Target, a YecA family protein from Betaproteobacteria: MTERTAERALDEPLTDAELDELETFLASDAVPQDCMDLEMLDGYLCAIVSGPAVIQPSEWLPGVWSEGGRAATPAYGSSEQAQRVMGLMLRHIVGLQRTLEESPTRFKPLLYMADERAKGEKAPAEATAWCEGYMAGVKLRDDDWQPLYESREARDWMFPLEALAFGDQDPEFAEWIDDKEKRASLVDELALAAVLIYRYWHDRRRAGAARERGSRRGPSDSGRKTRERLH

Starting nanobody binder, numbered sequentially along the chain: QWQLVESGGGLVQAGGSLRLSCTASGFTLRLYAMGWYRQTAGNEREWVAFIGRNGRTLYADSVKGRFTISRDNAKNTVYLQMNSLKPEDTAVYYCAAEDPNRRYADIYWGQGTPVTVSS

Folding the sequences together gives this model.
């Protein structure tokens, strides 16, 4: 029992100190100009673990360093630093998945907050970077997300993410973003929306895997590899 | 000073129903996401049902279709309607409040109300 608790601790989310370490690296001179910050990375990885398909690190990593996934890499100070940073990101995405799966009521987006707000005054986070990251993750498998948008119930879960990510670009969303109370309402929905989206795809991944084991289909064998070249 | 007070627990036969209530005092429940958890001896507390500030709900698979969480912000109260109760639903039930906007917010717990479902 105690031994099982220790094993789960090894799989838990990054510590505050480790999050600070990762945040510091992402804000350093070592990263490309368009590199995600920690808030955007958290949203990005959340979408990746939640979505309809398995996405390998080799496929999602380029998006961390540059928008659009152009080949750019950090100027690491050493191979040890490169391994450390990769390890922190991999542990973070595993921790996200475990929280969403095992402790869904405890899931919280990592949102930027001022220090005094963290000390006990309730203050709204803006969450724009988190939602932009999430939608960038969705974009990696855009076509595969279509069933969620065709579900009336599940489509509603996407609204706070889309409104906060795209509010400056679409008049439909601008009304929600320009009003402080409406914006705060969208931010309040993010954690539960993310959990519900994760569970939607979890159920579909299990159903899809069962059908795939019973019947293998596709013009190109979708034994996974052919889907890596996503737009 | 704040507190959460559960009520409505007790002894019930399998197949029966109970309605749990949790009333907040000293703070405004509207500002919090609310949940019901349960705990059996020797086990960790497990979530049962959860309701966001805007009324969106989440249920554990073991209770989905049988339990309904709801909130009445005007009465500062959250409810758990438990139908088709089974002996395995026997536990101490806890009301919980959580600030959805705080990264490391503690969960604020009630003292619990025992529920026993006899076969």
């Amino acid at each position: 029992m105690t031994e099982r608790t220790a094993e789960r601790a090894l799989d838990e989310p990054l510590t505050d100190a480790e999050l600070d370490e990762l945040e510091t690296f992402l804000a350093s001179d070592a990263v490309p100009q368009d590199c995600m910050d920690l808030e955007m990375l958290d949203g990005y990885l959340c979408a990746i673990v939640s979505g309809p398909a398995v996405i390998q690190p080799s496929e999602w990593l380029p998006g961390v360093w540059s928008e659009g996934g152009r080949a750019a890499t950090p100027a690491y100070g050493s191979s040890e630093q490169a391994q450390r940073v990769m390890g922190l990101m991999l542990r973070h995405i595993v921790g996200l998945q475990r929280t969403l799966e095992e402790s869904p009521t405890r899931f919280k987006p990592l949102l930027y907050m001022a220090d005094e707000r963290a000390k006990g005054e309730k203050a709204p986070a803006e969450a724009t970077a988190w939602c932009e990251g999430y939608m960038a993750g969705v974009k990696l498998r855009d076509d595969d997300w279509q069933p969620l948008y065709e579900s009336r119930e599940a489509r509603d879960w996407m609204f706070p993410l889309e409104a906060l990510a795209f509010g400056d670009q679409d008049p439909e969303f601008a009304e929600w973003i320009d009003d402080k109370e409406k914006r705060a309402s969208l931010v309040d929905e993010l954690a539960l929306a993310a959990v519900l989206i994760y569970r939607y795809w979890h159920d579909r991944r299990r159903a899809g895997a069962a059908r795939e084991r019973g019947s293998r289909r596709g013009p190109s064998d979708s034994g996974r590899k052919t889907r890596e070249r996503l737009h | 000073q704040w507190q959460l007070v559960e009520s409505g627990g007790g002894l019930v036969q399998a197949g029966g129903s109970l309605r749990l209530s949790c009333t907040a005092s000293g703070f405004t429940l509207r500002l919090y996401a609310m949940g019901w958890y349960r705990q059996t001896a020797g086990n960790e507390r497990e979530w049962v049902a959860f309701i966001g500030r805007n009324g969106r709900t989440l249920y554990a698979d073991s209770v989905k279709g049988r339990f309904t969480i709801s909130r009445d912000n005007a009465k500062n109260t959250v409810y758990l309607q438990m139908n088709s109760l089974k002996p395995e639903d026997t536990a101490v039930y806890y009301c919980a409040a959580e600030d959805p906007n705080r990264r490391y917010a503690d969960i604020y717990w009630g003292q619990g109300t025992p529920v026993t479902v006899s076969s």

Nothing here was measured: both the structures and the effects on binding are computed predictions.

## Design 1: R56S

Given R56S, predicted binding dropped sharply. In the parent, CDR2 residue R56 formed a salt bridge with target E189 and lay against target L192 and L196. With serine, the binder could not be placed reliably, perhaps because so short a side chain reached neither the charge nor the leucines.

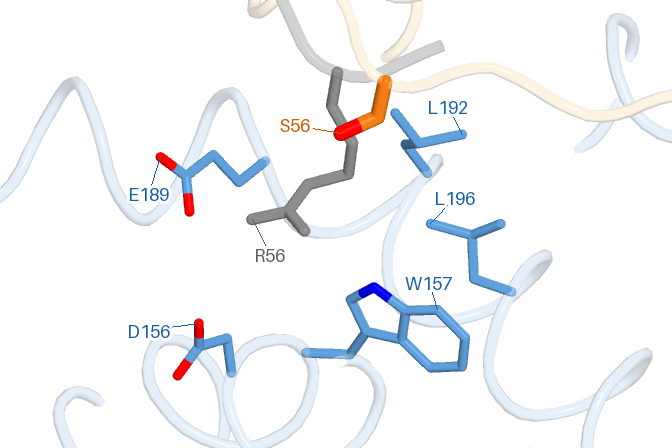
R56S near target E189, L192 and L196, with the old side chain gray, the new one orange and target residues blue. In every panel, a dashed line is a polar contact in that particular model; only those that persist from model to model count as bonds in the text.

## Design 2: N101P

Owing to N101P, the modelled complex weakened greatly. N101 in CDR3 had hydrogen-bonded to target D188, and the variant had no well-defined binding position. Proline lacks the side-chain amide and restricts the backbone, and either change could have unsettled the loop.

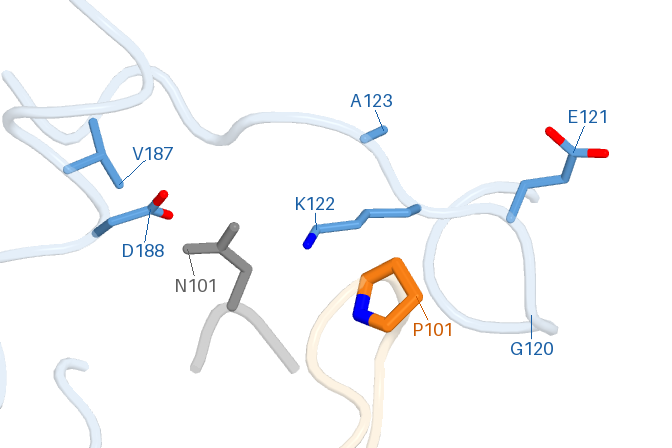
N101P laid onto the parent's pose, near target K122, V187 and D188.

## Design 3: G52Y

For G52Y, the predicted call was far better. Glycine in CDR2 had only grazed target L192, whereas tyrosine rested against it, plausibly covering exposed hydrophobic surface. The binder shifted, and its Y104 lost a hydrogen bond to target D16. This design became the parent.

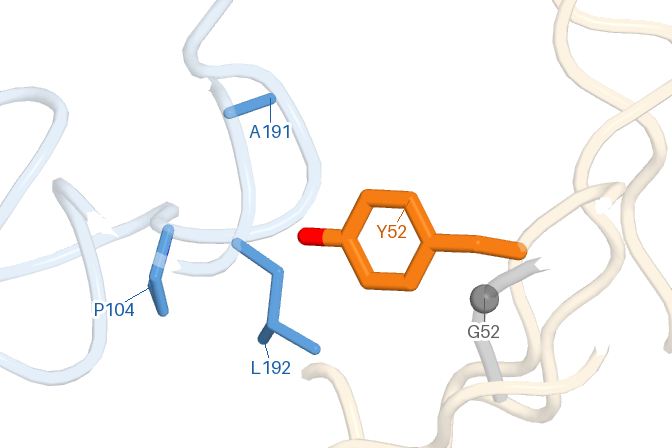
G52Y with target P104, A191 and L192.

## Design 4: R102I/Y104R

With R102I/Y104R, the complex was expected to form more readily. In CDR3, R102 had scarcely reached target K108, while I102 made a backbone hydrogen bond to it. Y104 had lacked a steady partner, while R104 formed a salt bridge with target D16, and the pose shifted again. Removing a positive charge near lysine and adding one near aspartate both made chemical sense, but their effects were not separated. Both edits were carried forward.

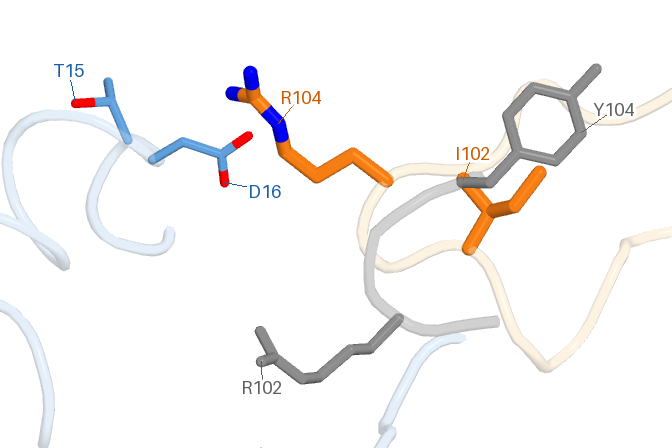
R102I/Y104R with target T15 and D16, the old binder laid onto the new pose.

## Design 5: R53G

In predicted binding, the R53G variant was severely impaired. R53 in CDR2 had formed a salt bridge with target D188, and glycine made no lasting contact. Losing that charge pair was the likely cost, possibly compounded by a more flexible loop.

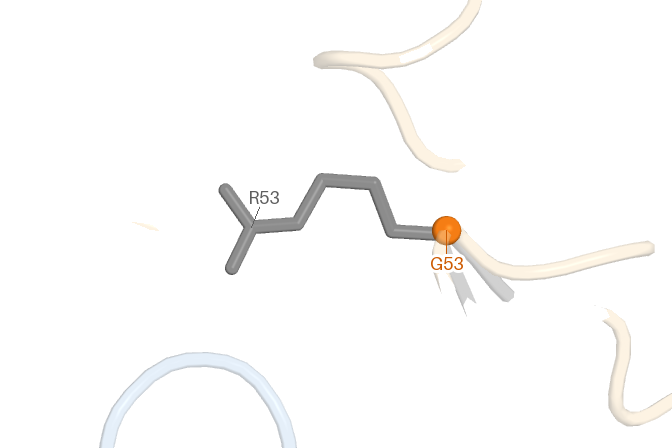
R53G, the old binder laid onto the new pose, with no target residue near enough to draw.

## Design 6: F50N

The F50N variant was predicted to bind much less strongly. The ring of F50 in CDR2 had sat against target T105, which binder framework residues Y37 and W47 also contacted. Asparagine gave no dependable pose, suggesting that a small polar group could not replace the ring in this aromatic cluster.

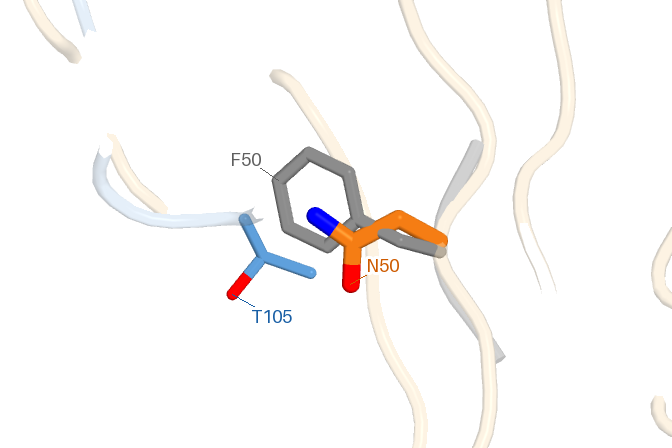
F50N laid onto the parent's pose, beside target T105.

## Design 7: E98Q

Given E98Q, computed binding dropped. E98 in CDR3 had formed salt bridges with target R106 and K108; glutamine instead hydrogen-bonded to the backbone of target T105. Binder A105 lost its backbone hydrogen bond to target R106, although binder R104 gained packing against target D16. Since glutamine is nearly the same size as glutamate, the negative charge appeared to be what mattered.

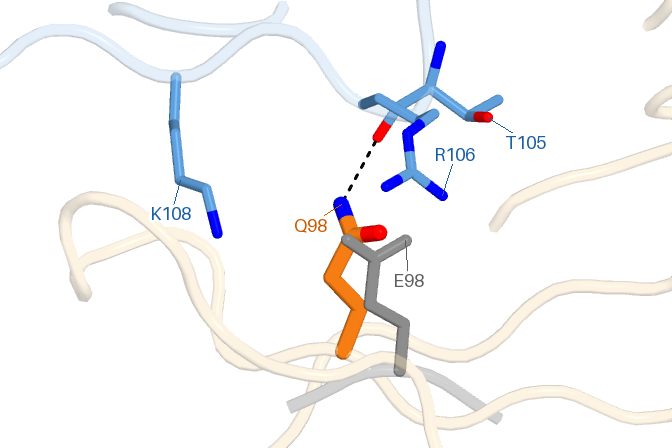
E98Q with target T105, R106 and K108.

## Design 8: A105V

Owing to A105V, the predicted complex weakened. Valine kept this CDR3 position's backbone hydrogen bond to target R106 and added contact with target K108. Elsewhere, binder R103 gained a salt bridge with target D20, and binder Y59 lost its backbone hydrogen bond to target R199. These mixed changes did not clearly explain the decline.

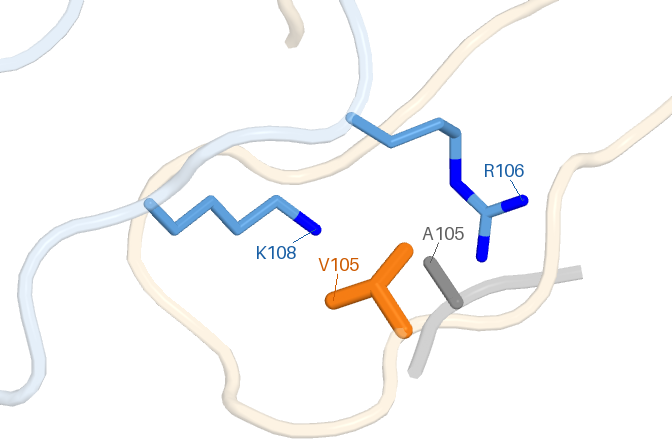
A105V with target R106 and K108.

## Design 9: E98Y/R103D

For E98Y/R103D, the computed call was far worse. E98 had paired with target R106 and K108, and R103, also in CDR3, had leaned on target L19. The variant found no reliable placement. Tyrosine removed the charge that E98Q had suggested was useful, while aspartate may have been repelled by nearby target D16. Neither edit could be blamed alone.

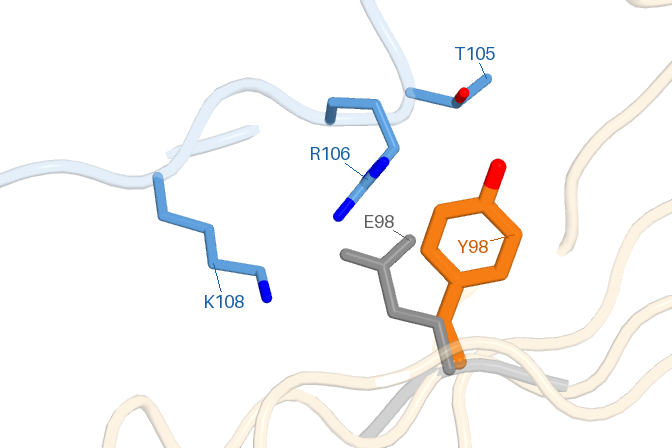
E98Y laid onto the parent's pose, near target T105, R106 and K108.

## Design 10: L58F/I107T

With L58F/I107T, the complex was expected to form far less readily. L58 in CDR2 had nestled among target P104, L192, V195 and R199, and I107 in CDR3 had lain against target R106. The variant's position was uncertain. Phenylalanine may have crowded a site suited to leucine, threonine may have offered too little nonpolar surface, or both.

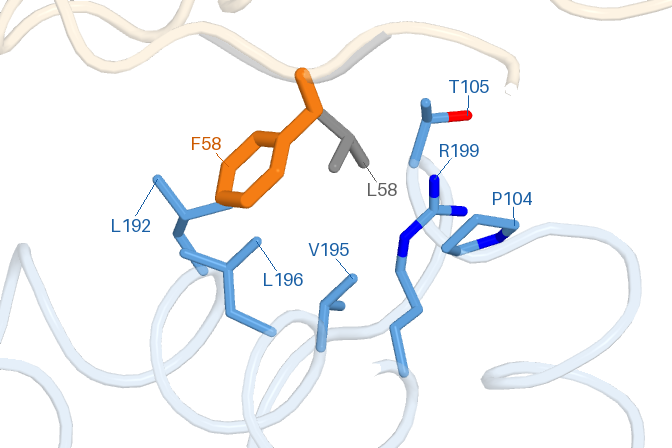
L58F laid onto the parent's pose, among target P104, L192, V195 and R199.

## Design 11: R56Q

In predicted binding, the R56Q variant was essentially unchanged. Glutamine gave up the salt bridge and packing with target E189 but stayed against target L192. Compared with serine, which was tried on an earlier parent, this suggested that reaching the leucine mattered more than carrying a charge. The parent kept R56.

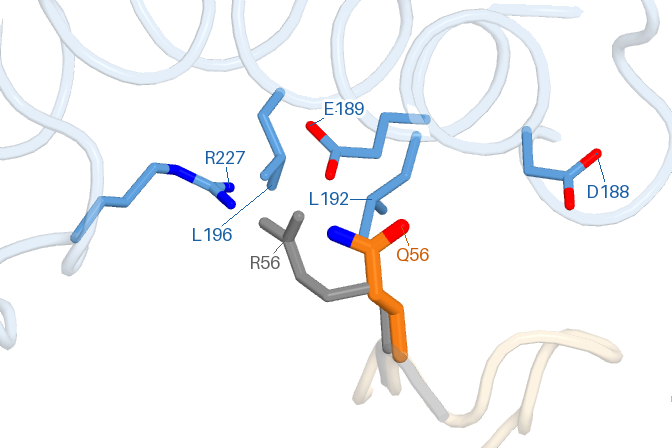
R56Q with target D188, E189, L192 and L196.

## Design 12: Y52V/D99E

The Y52V/D99E variant was predicted to bind much less strongly. Y52 had covered target L192, and D99 in CDR3 had made a backbone hydrogen bond to target K108. No trustworthy pose emerged. Valine's shorter reach or a loop disturbed by the longer glutamate could have been responsible.

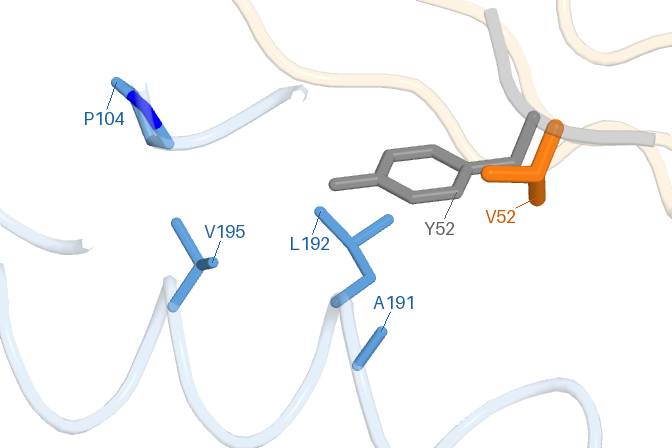
Y52V with target P104, A191, L192 and V195.

## Design 13: Y52T/R103Y

Given Y52T/R103Y, modelled binding dropped. Threonine still touched target L192, while binder position 103 traded target L19 for target K108, P109 and L110. The smaller side chain at 52 may have buried the leucine less well, though the paired edits left that unproven.

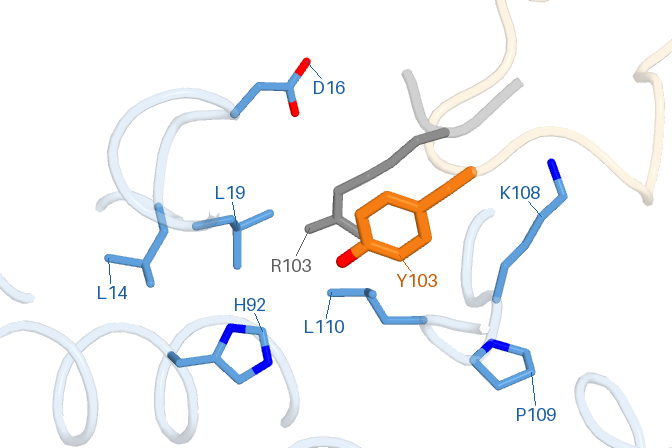
R103Y with target L19, K108, P109 and L110.

## Design 14: Y52V/R103E

Owing to Y52V/R103E, the computed complex weakened greatly. The parent's contacts from Y52 to target L192 and from R103 to target L19 gave way to an ill-defined pose. Valine again removed the ring, and glutamate brought an acid near target D16. Either could have hurt.

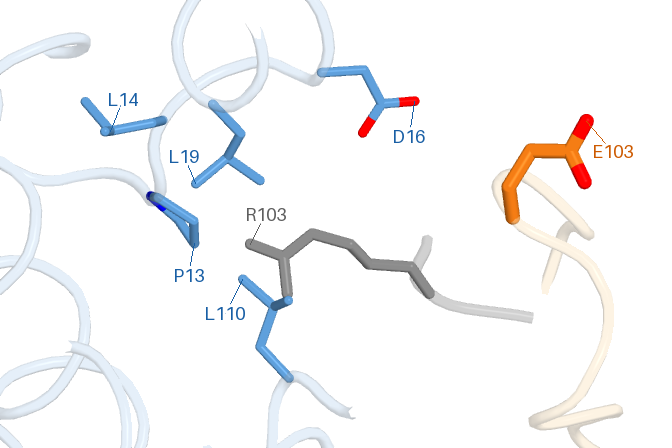
R103E laid onto the parent's pose, near target D16, L19 and L110.

## Design 15: D99Q

For D99Q, the predicted call was far worse. The backbone hydrogen bond from D99 to target K108 dwindled to a glancing contact. Binder I102 also lost its backbone bond to that lysine, and packing disappeared between binder E98 and target R106 and between binder R56 and target E189. Binder N101 gained a hydrogen bond to the backbone of target V187. Such widespread changes suggested that aspartate helped hold CDR3 in shape.

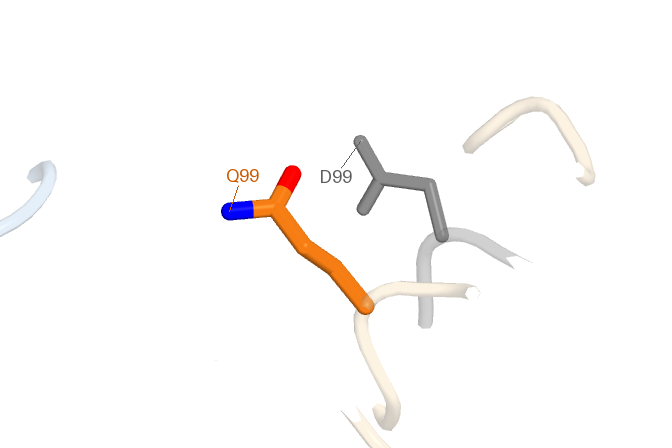
D99Q, with no target residue near enough to draw.

## Design 16: Y59F/I102Y

With Y59F/I102Y, the complex was expected to form less readily. Y59 in CDR2 had made a backbone hydrogen bond to target R199, which phenylalanine only brushed. Tyrosine at 102 lay against target P109, L111 and M113 in place of the backbone bond to target K108. As both lost bonds involved backbone, small loop movements were a plausible cause.

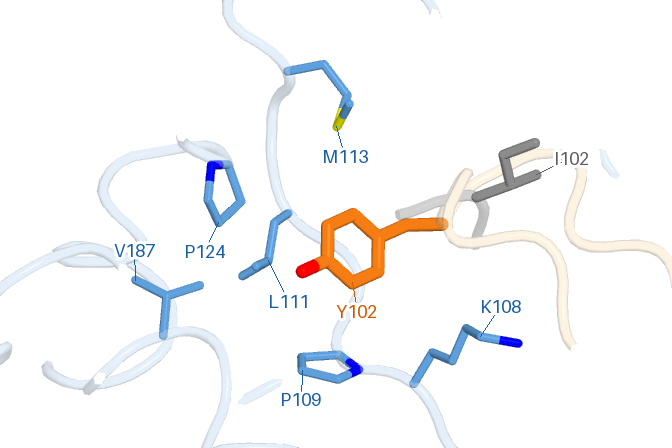
I102Y with target K108, P109, L111 and M113, the old binder laid onto the new pose.

## Design 17: A33D/R103Y

In predicted binding, the A33D/R103Y variant was improved. A33 in CDR1 had lacked a steady partner, whereas aspartate formed a salt bridge with target K108. Tyrosine at 103 exchanged target L19 for target P109 and L110. These gains apparently outweighed the loss of backbone hydrogen bonds from binder Y59 to target R199 and from binder I102 to target K108. R103Y had also appeared in a poorer design with Y52T, and neither present edit was tried alone, so the credit stayed shared. Both were kept.

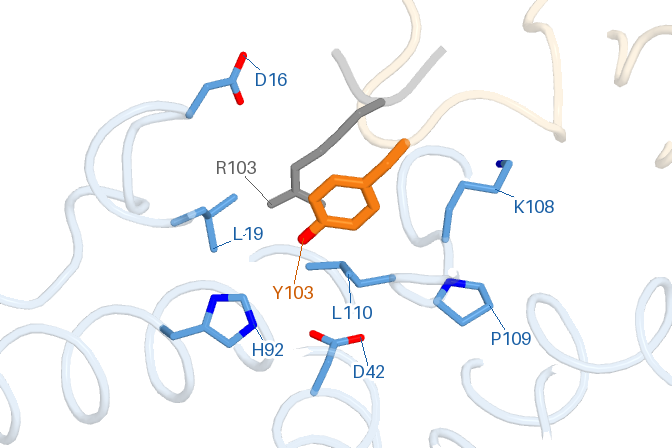
R103Y with target D16, L19, K108, P109 and L110.

## The resulting binder

Design 17 was the best overall. It carried A33D/G52Y/R102I/R103Y/Y104R and was predicted to be far better than the start, with a confidently modelled interface.

Final sequence: QWQLVESGGGLVQAGGSLRLSCTASGFTLRLYDMGWYRQTAGNEREWVAFIYRNGRTLYADSVKGRFTISRDNAKNTVYLQMNSLKPEDTAVYYCAAEDPNIYRADIYWGQGTPVTVSS

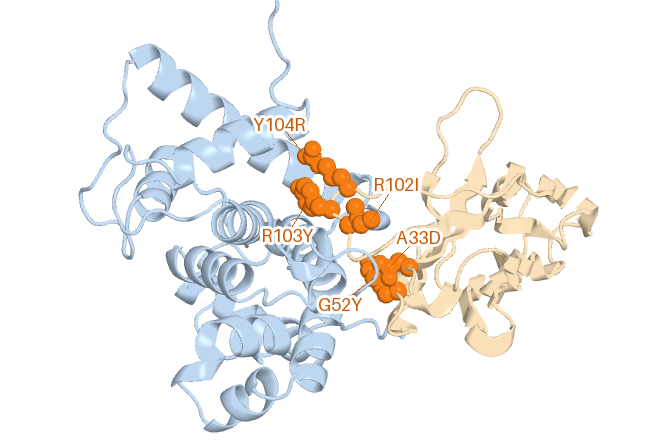
The whole final complex, with the target pale blue, the binder pale orange and side chains that differ from the start as orange spheres.

## What this target wants

The predictions favored nonpolar cover over target P104, T105, L192 and V195, supplied by binder W47, F50, Y52 and L58, with binder Y37 hydrogen-bonding to target T105. Tyrosine at 52 was the only gain traced to a single edit. Binder position 56 seemed to need enough length to reach target L192, with arginine or glutamine serving about equally.

Around that patch, the favored designs matched the target's charges. Binder E98 faced target R106 and K108, D33 joined it at the lysine, and binder D61 met target R199. Binder R53 and R104 paired with target D188 and D16, respectively. In CDR3, the preferred combination also held D99, N101, I102 and a small A105, with Y103 against target P109 and L110.

The predictions argued against shrinking binder positions 50 or 53, cutting 56 back to serine, neutralizing 98, replacing D99 with a longer side chain, or placing proline at 101 or valine at 105. On the weaker evidence of paired edits, they also disfavored valine or threonine at 52, acids at 103, L58F/I107T and Y59F/I102Y. Added contacts alone did not ensure better predicted binding.